# Substitutions in a minibinder against enoyl-CoA hydratase

An aspartate in a loop of enoyl-CoA hydratase placed a negative charge beside the hydrophobic patch and exposed strand edge covered by a 94-residue minibinder. All structures and binding effects described here were computed, not measured.

Target sequence: MDSERKQPLQVGDVLTYERTFQEEDIRLFAELSGDKGRHHMQPDAQGRLMVHGLLTASIPTKLGGDLNFIARSMQMEFLRPVFAGDRVRCEMTVSRLEPEDGYLLVELVSVCRNQHGKEVLRGQAQGIIRQASPSASSPASGQATTEQSTP

Starting binder: SEEEKEREKLSKKLKKFAEKLSKIEGIDNASIEFSKDGKRATIKFSNKNLSMEFIQPGDVEMVASAMITYAKAYAAMVGASSEKVAEAIKEFQS

Co-folded model of the target and the binder:
Amino acid sequence: MDSERKQPLQVGDVLTYERTFQEEDIRLFAELSGDKGRHHMQPDAQGRLMVHGLLTASIPTKLGGDLNFIARSMQMEFLRPVFAGDRVRCEMTVSRLEPEDGYLLVELVSVCRNQHGKEVLRGQAQGIIRQASPSASSPASGQATTEQSTP
Amino acid sequence: SEEEKEREKLSKKLKKFAEKLSKIEGIDNASIEFSKDGKRATIKFSNKNLSMEFIQPGDVEMVASAMITYAKAYAAMVGASSEKVAEAIKEFQS
Repeated sequence: MDSERKQPLQVGDVLTYERTFQEEDIRLFAELSGDKGRHHMQPDAQGRLMVHGLLTASIPTKLGGDLNFIARSMQMEFLRPVFAGDRVRCEMTVSRLEPEDGYLLVELVSVCRNQHGKEVLRGQAQGIIRQASPSASSPASGQATTEQSTP
Repeated sequence: SEEEKEREKLSKKLKKFAEKLSKIEGIDNASIEFSKDGKRATIKFSNKNLSMEFIQPGDVEMVASAMITYAKAYAAMVGASSEKVAEAIKEFQS
């Protein structure tokens, strides 16, 4: 079947990635980000540390990176707390694709759910994926920028 | 109440923080708007190349904690001065 290659992106494609964050990840991210809010640094009454929203958002960010996606606009809604030990699975759907000269305009919609199926994060992003064009010698007569030799 | 006054004070500090961030080269707009019930906030950053919006649940202290993270992340992505962002954060926390 598919031996090793990704097919071209299509509207409706779904990428997935799953991660469980540990307490060490939370403490490292607190140092990196400077967000040392009490709920990230001290366990609650049930012994749980809360994962930073942006650390949870690293899952759809990783998936966007797999596509070489460059964001121009992002919206993220944090719906439910995530705690150390929770298993978070993201499904990222390509909701829009528009070919342009040398790149794709892309819209991505993400929903992340915990191990109980509850949504913890919804995201949208609009941006681009750069493409290598077919040789510029074909597309437009006399307007190809790669063929111009004048100043 | 004393708690309500303190939350209102922190909310005003957050809006001043956003205003200071908006003056940093590379950050054209930064804003925060609280929901009517006070249980979440919408935090936005933008310039000509990148806009980001975060809908952050939690009380004003949780929102403040998160906004620091968002400001650093946005500044890094747009190449704004990390020193100026750190200065704005320090002023906000003082």

In the starting model, binder strand 3 paired with the target backbone from R72 to F78. Binder helix 2 lay alongside, with S65 and T69 hydrogen-bonding to the loop aspartate, target D35. Each mutant was compared with the incumbent, the best design up to that point.

## The strand end and the aspartate loop

I55->K, in binder strand 3, left predicted binding about the same and was not kept. Like isoleucine, lysine packed against target E77 and made backbone hydrogen bonds with M76 and F78, bonds that require no particular side chain.

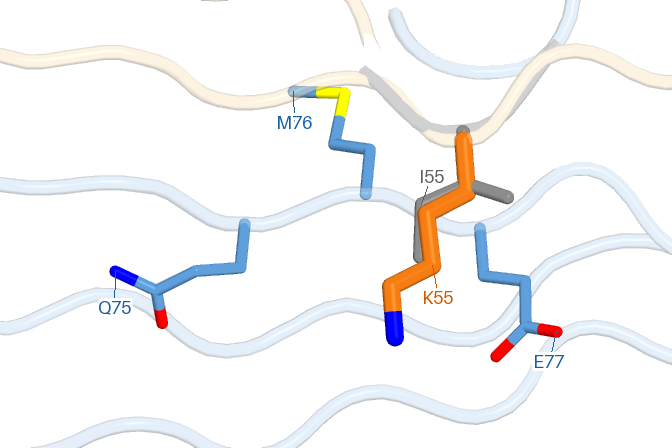
Binder I55->K beside target Q75, M76 and E77, with the old side chain in gray, the new in orange and target residues in blue. Here and below, any dashes link polar atoms that lie close in one sampled model; a bond that most other predictions lack is treated as absent in the text.

S65->N, in helix 2, made no appreciable difference in the model, so serine stayed. Asparagine gave up the hydrogen bond to target D35 and only brushed D35 and G37. A salt bridge appeared between binder R40 and target E77, possibly offsetting the loss.

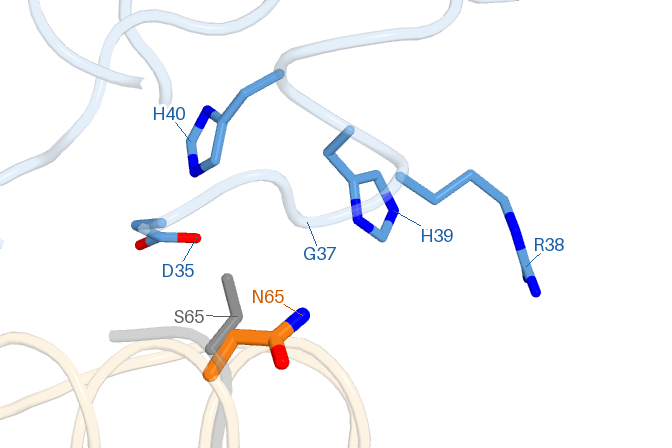
Binder S65->N near target D35 and G37 through H40.

The helix 2 mutant T69->R was predicted to bind far more weakly and was discarded. Threonine had packed against target F29, D35 and L54 and hydrogen-bonded to D35, whereas arginine merely grazed D35, H39 and H40. Although its charge complemented the aspartate, arginine was probably too long for the space.

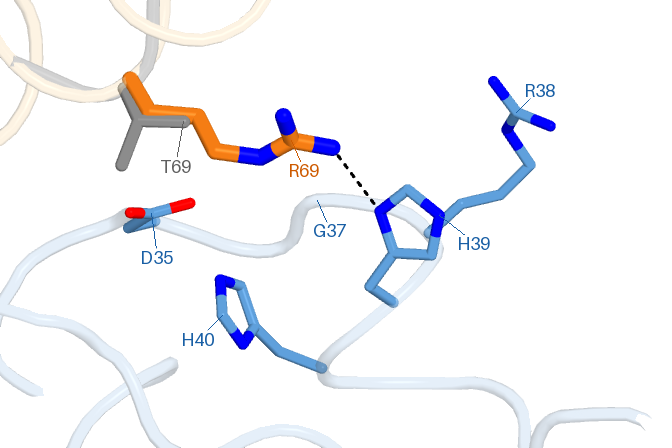
Binder T69->R near target D35, H39 and H40, with the old binder laid onto the new pose.

With A66->S, also in helix 2, the design was more likely to bind, by the model, and became the incumbent. A marginal contact with target D35 became a hydrogen bond involving the backbone, suggesting that a small polar residue suited this loop. Elsewhere, binder R40 formed a salt bridge with target E77, binder I55 reached target Q75, and binder Q56 replaced P57 against target F78, so the benefit may not have been wholly local.

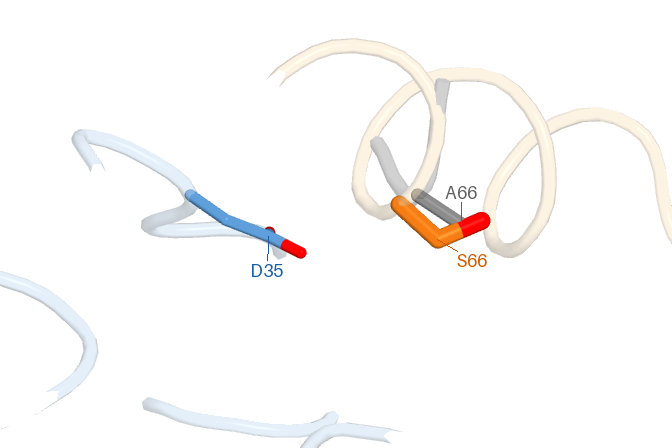
Binder A66->S beside target D35.

T69->G was predicted to bind more tightly, making A66->S/T69->G the incumbent. Threonine had rested against target S33 and D35, while glycine made only faint contact with them and with target L54. Binder K72 also lost its hydrogen bond to the backbone of target S33. These contacts did not explain the gain, although removing the side chain may have relieved crowding.

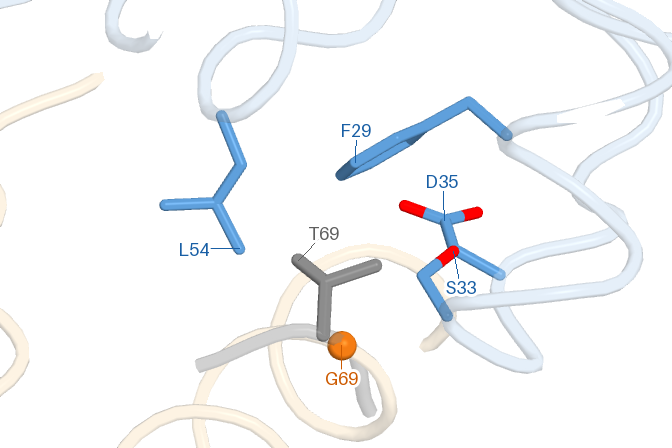
Binder T69->G among target F29, S33, D35 and L54.

One helical turn further along, A73->G was neutral in the model and was not adopted. Alanine had scarcely reached target L54, and glycine made no stable contact, so the methyl group probably contributed little.

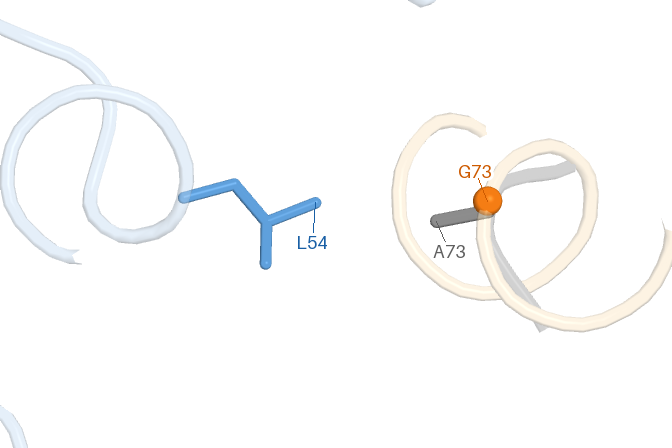
Binder A73->G near target L54.

The S66->H mutant was less likely to bind, by the model, and serine was retained. Serine lay only lightly against target D35 in this incumbent, and histidine instead hydrogen-bonded to target H40. The bulk of the ring so near the loop may have cost more than that bond returned.

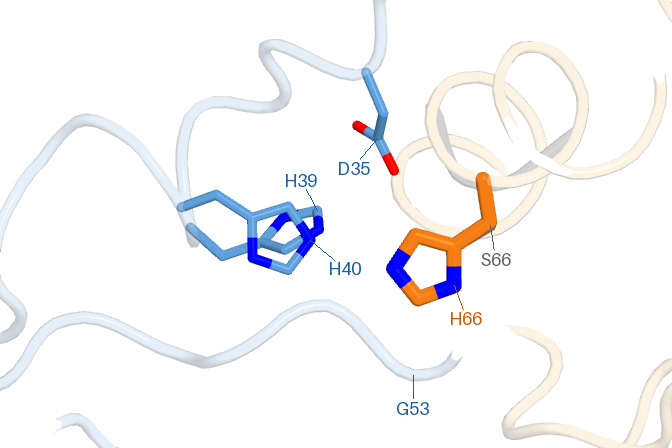
Binder S66->H with target D35, H39, H40 and G53.

Predicted binding held steady with E61->D in helix 2, and the incumbent stood. Glutamate had only skimmed target R38, whereas the shorter aspartate formed a salt bridge with it. Such pairs often yield little because both charges must shed water, which may have applied here.

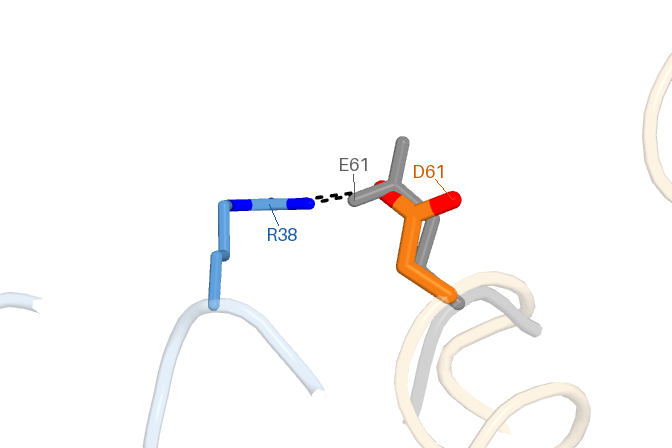
Binder E61->D beside target R38.

## The paired strand and its surroundings

F54->Y, in strand 3, was about as likely to bind as the incumbent, by the model, and was set aside. Both rings packed against target L54, M76 and F78, so this hydrophobic patch apparently accommodated the added hydroxyl without benefiting from it.

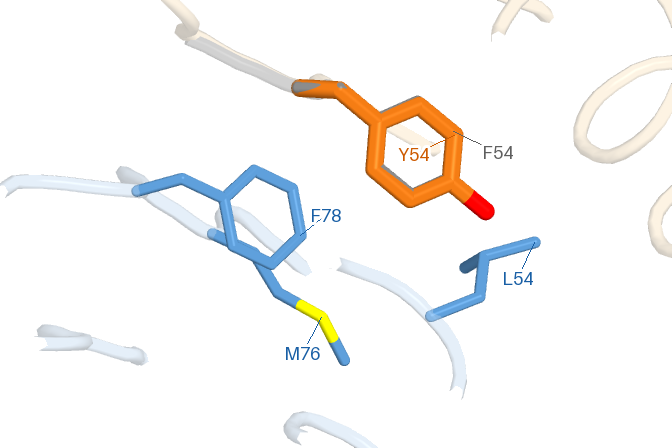
Binder F54->Y against target L54, M76 and F78.

The neighbouring substitution E53->S had little effect on computed binding and was not carried forward. Serine lost glutamate's hydrogen bond and packing with target Q75 but preserved the backbone bonds to M74 and M76. The main chain therefore seemed to matter most here.

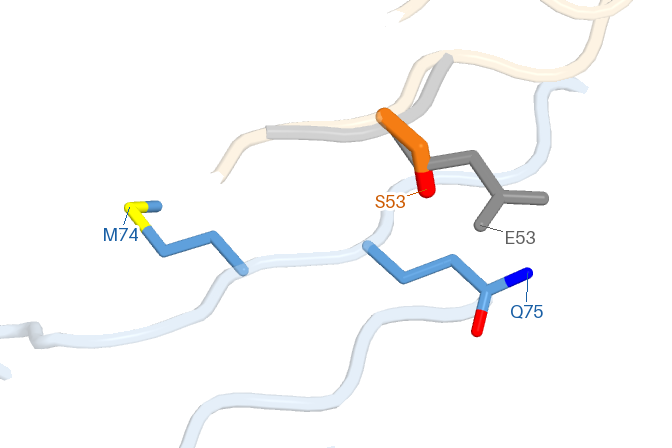
Binder E53->S near target M74 and Q75.

Back in helix 2, M67->N left the prediction essentially unchanged, and methionine remained. Neither residue made lasting contact with the target. Binder F54 lost its packing against target M76, with no evident penalty.

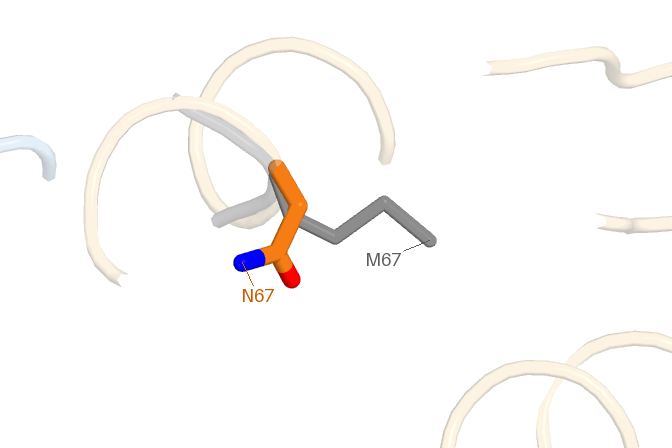
Binder M67->N, with no target residue close enough to be drawn.

L50->E, in strand 3, was predicted to bind about equally well and did not displace the incumbent. Leucine had packed against target A71 and R72, while glutamate hardly reached R72 despite its opposite charge. Binder Q56 also left target F78. In possible compensation, binder K72 regained its bond to the target S33 backbone and binder M77 met target A71.

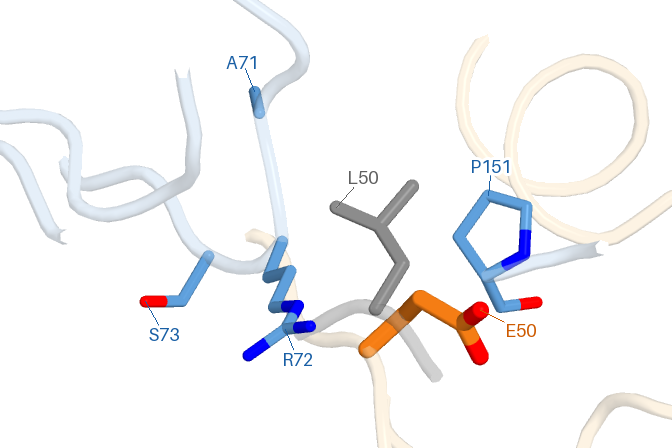
Binder L50->E with target A71, R72, S73 and P151.

The model rated E53->D level with the incumbent, which kept its glutamate. Aspartate retained the backbone bonds to target M74 and M76 and the packing against Q75, but not the hydrogen bond to Q75. As with serine, that bond appeared dispensable.

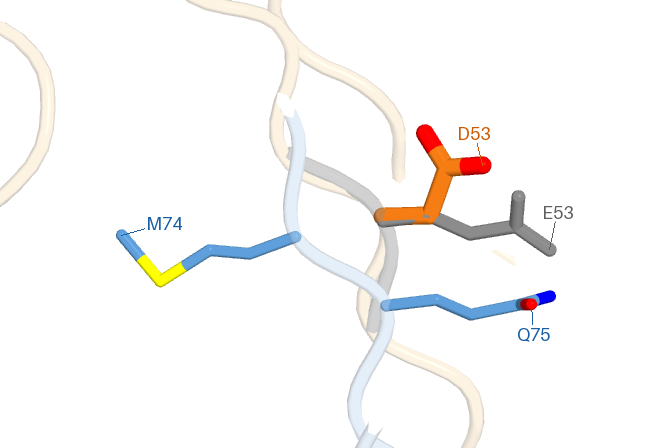
Binder E53->D beside target M74 and Q75.

## The helix face and the strand edge

G69->K made the design far less likely to bind, by the model, and was rejected. Where glycine had made only glancing contacts, lysine packed against target D35, formed a salt bridge with it and hydrogen-bonded to H40. However, binder F54 lost its packing with target L54, binder S65 its bond to target D35, and binder I68 its packing with target G34. The long side chain plausibly wedged the surrounding surfaces apart.

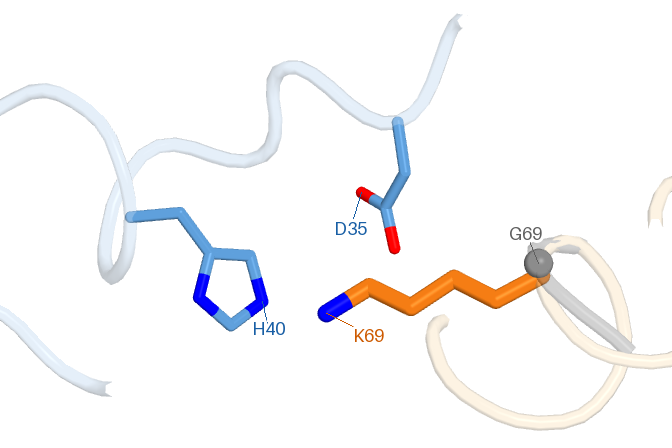
Binder G69->K near target D35 and H40, with the old binder laid onto the new pose.

No clear shift in predicted binding followed I55->S, so isoleucine stayed. Serine kept the backbone bonds to target M76 and F78 and packed against E77, though no longer against Q75. Binder R40 lost its salt bridge to target E77, while binder S66 regained its bond to target D35. As with lysine here, intact strand pairing probably explained the tolerance.

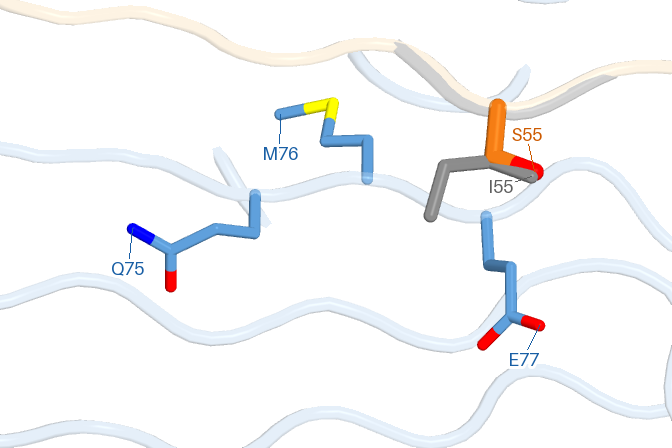
Binder I55->S alongside target Q75, M76 and E77.

M62->Y, in helix 2, was predicted to bind much like the incumbent and was not taken up. Both side chains packed against target H39 and M50, suggesting that a flexible hydrophobic chain and an aromatic ring served this surface similarly.

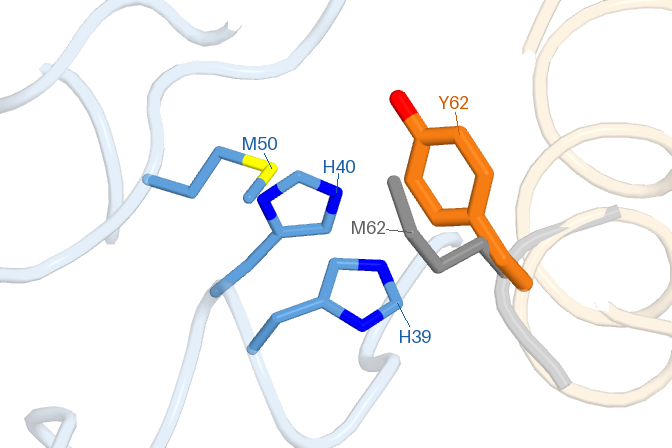
Binder M62->Y with target H39, H40 and M50.

## The interface as a whole

The best design was A66->S/T69->G, which was far more likely to bind than the starting design, by the model.

Final binder: SEEEKEREKLSKKLKKFAEKLSKIEGIDNASIEFSKDGKRATIKFSNKNLSMEFIQPGDVEMVASSMIGYAKAYAAMVGASSEKVAEAIKEFQS

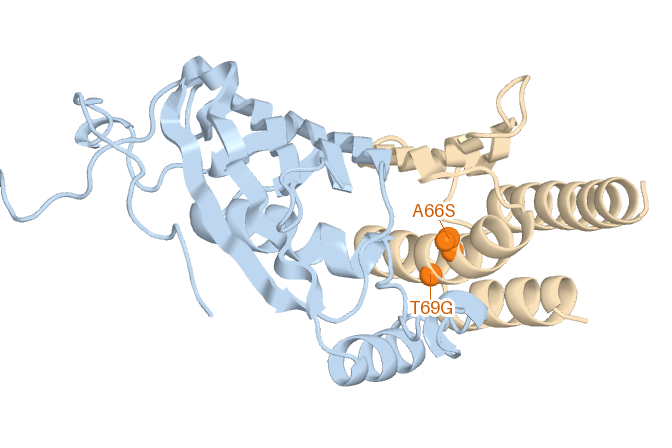
The final complex, with the target in pale blue, the binder in pale orange and the substitutions A66->S/T69->G as orange spheres.

The predictions favored a binder whose residues 51, 53 and 55 paired through their backbones with the target strand from R72 to F78. The side chains tried at binder positions 50, 53 and 55 mattered little. Aromatic rings at binder positions 54 and 70 covered target L54 and F78, although no nonaromatic replacement was tested, and either methionine or tyrosine at binder position 62 covered target H39 and M50.

The clearest modelled preference was for small residues where helix 2 crossed target D35: serine at binder position 66 and glycine at 69. The residues to avoid were histidine at 66 and, above all, lysine or arginine at 69. At this loop, the predictions appeared to favor an uncrowded fit over any hydrogen bond or salt bridge that a larger side chain supplied.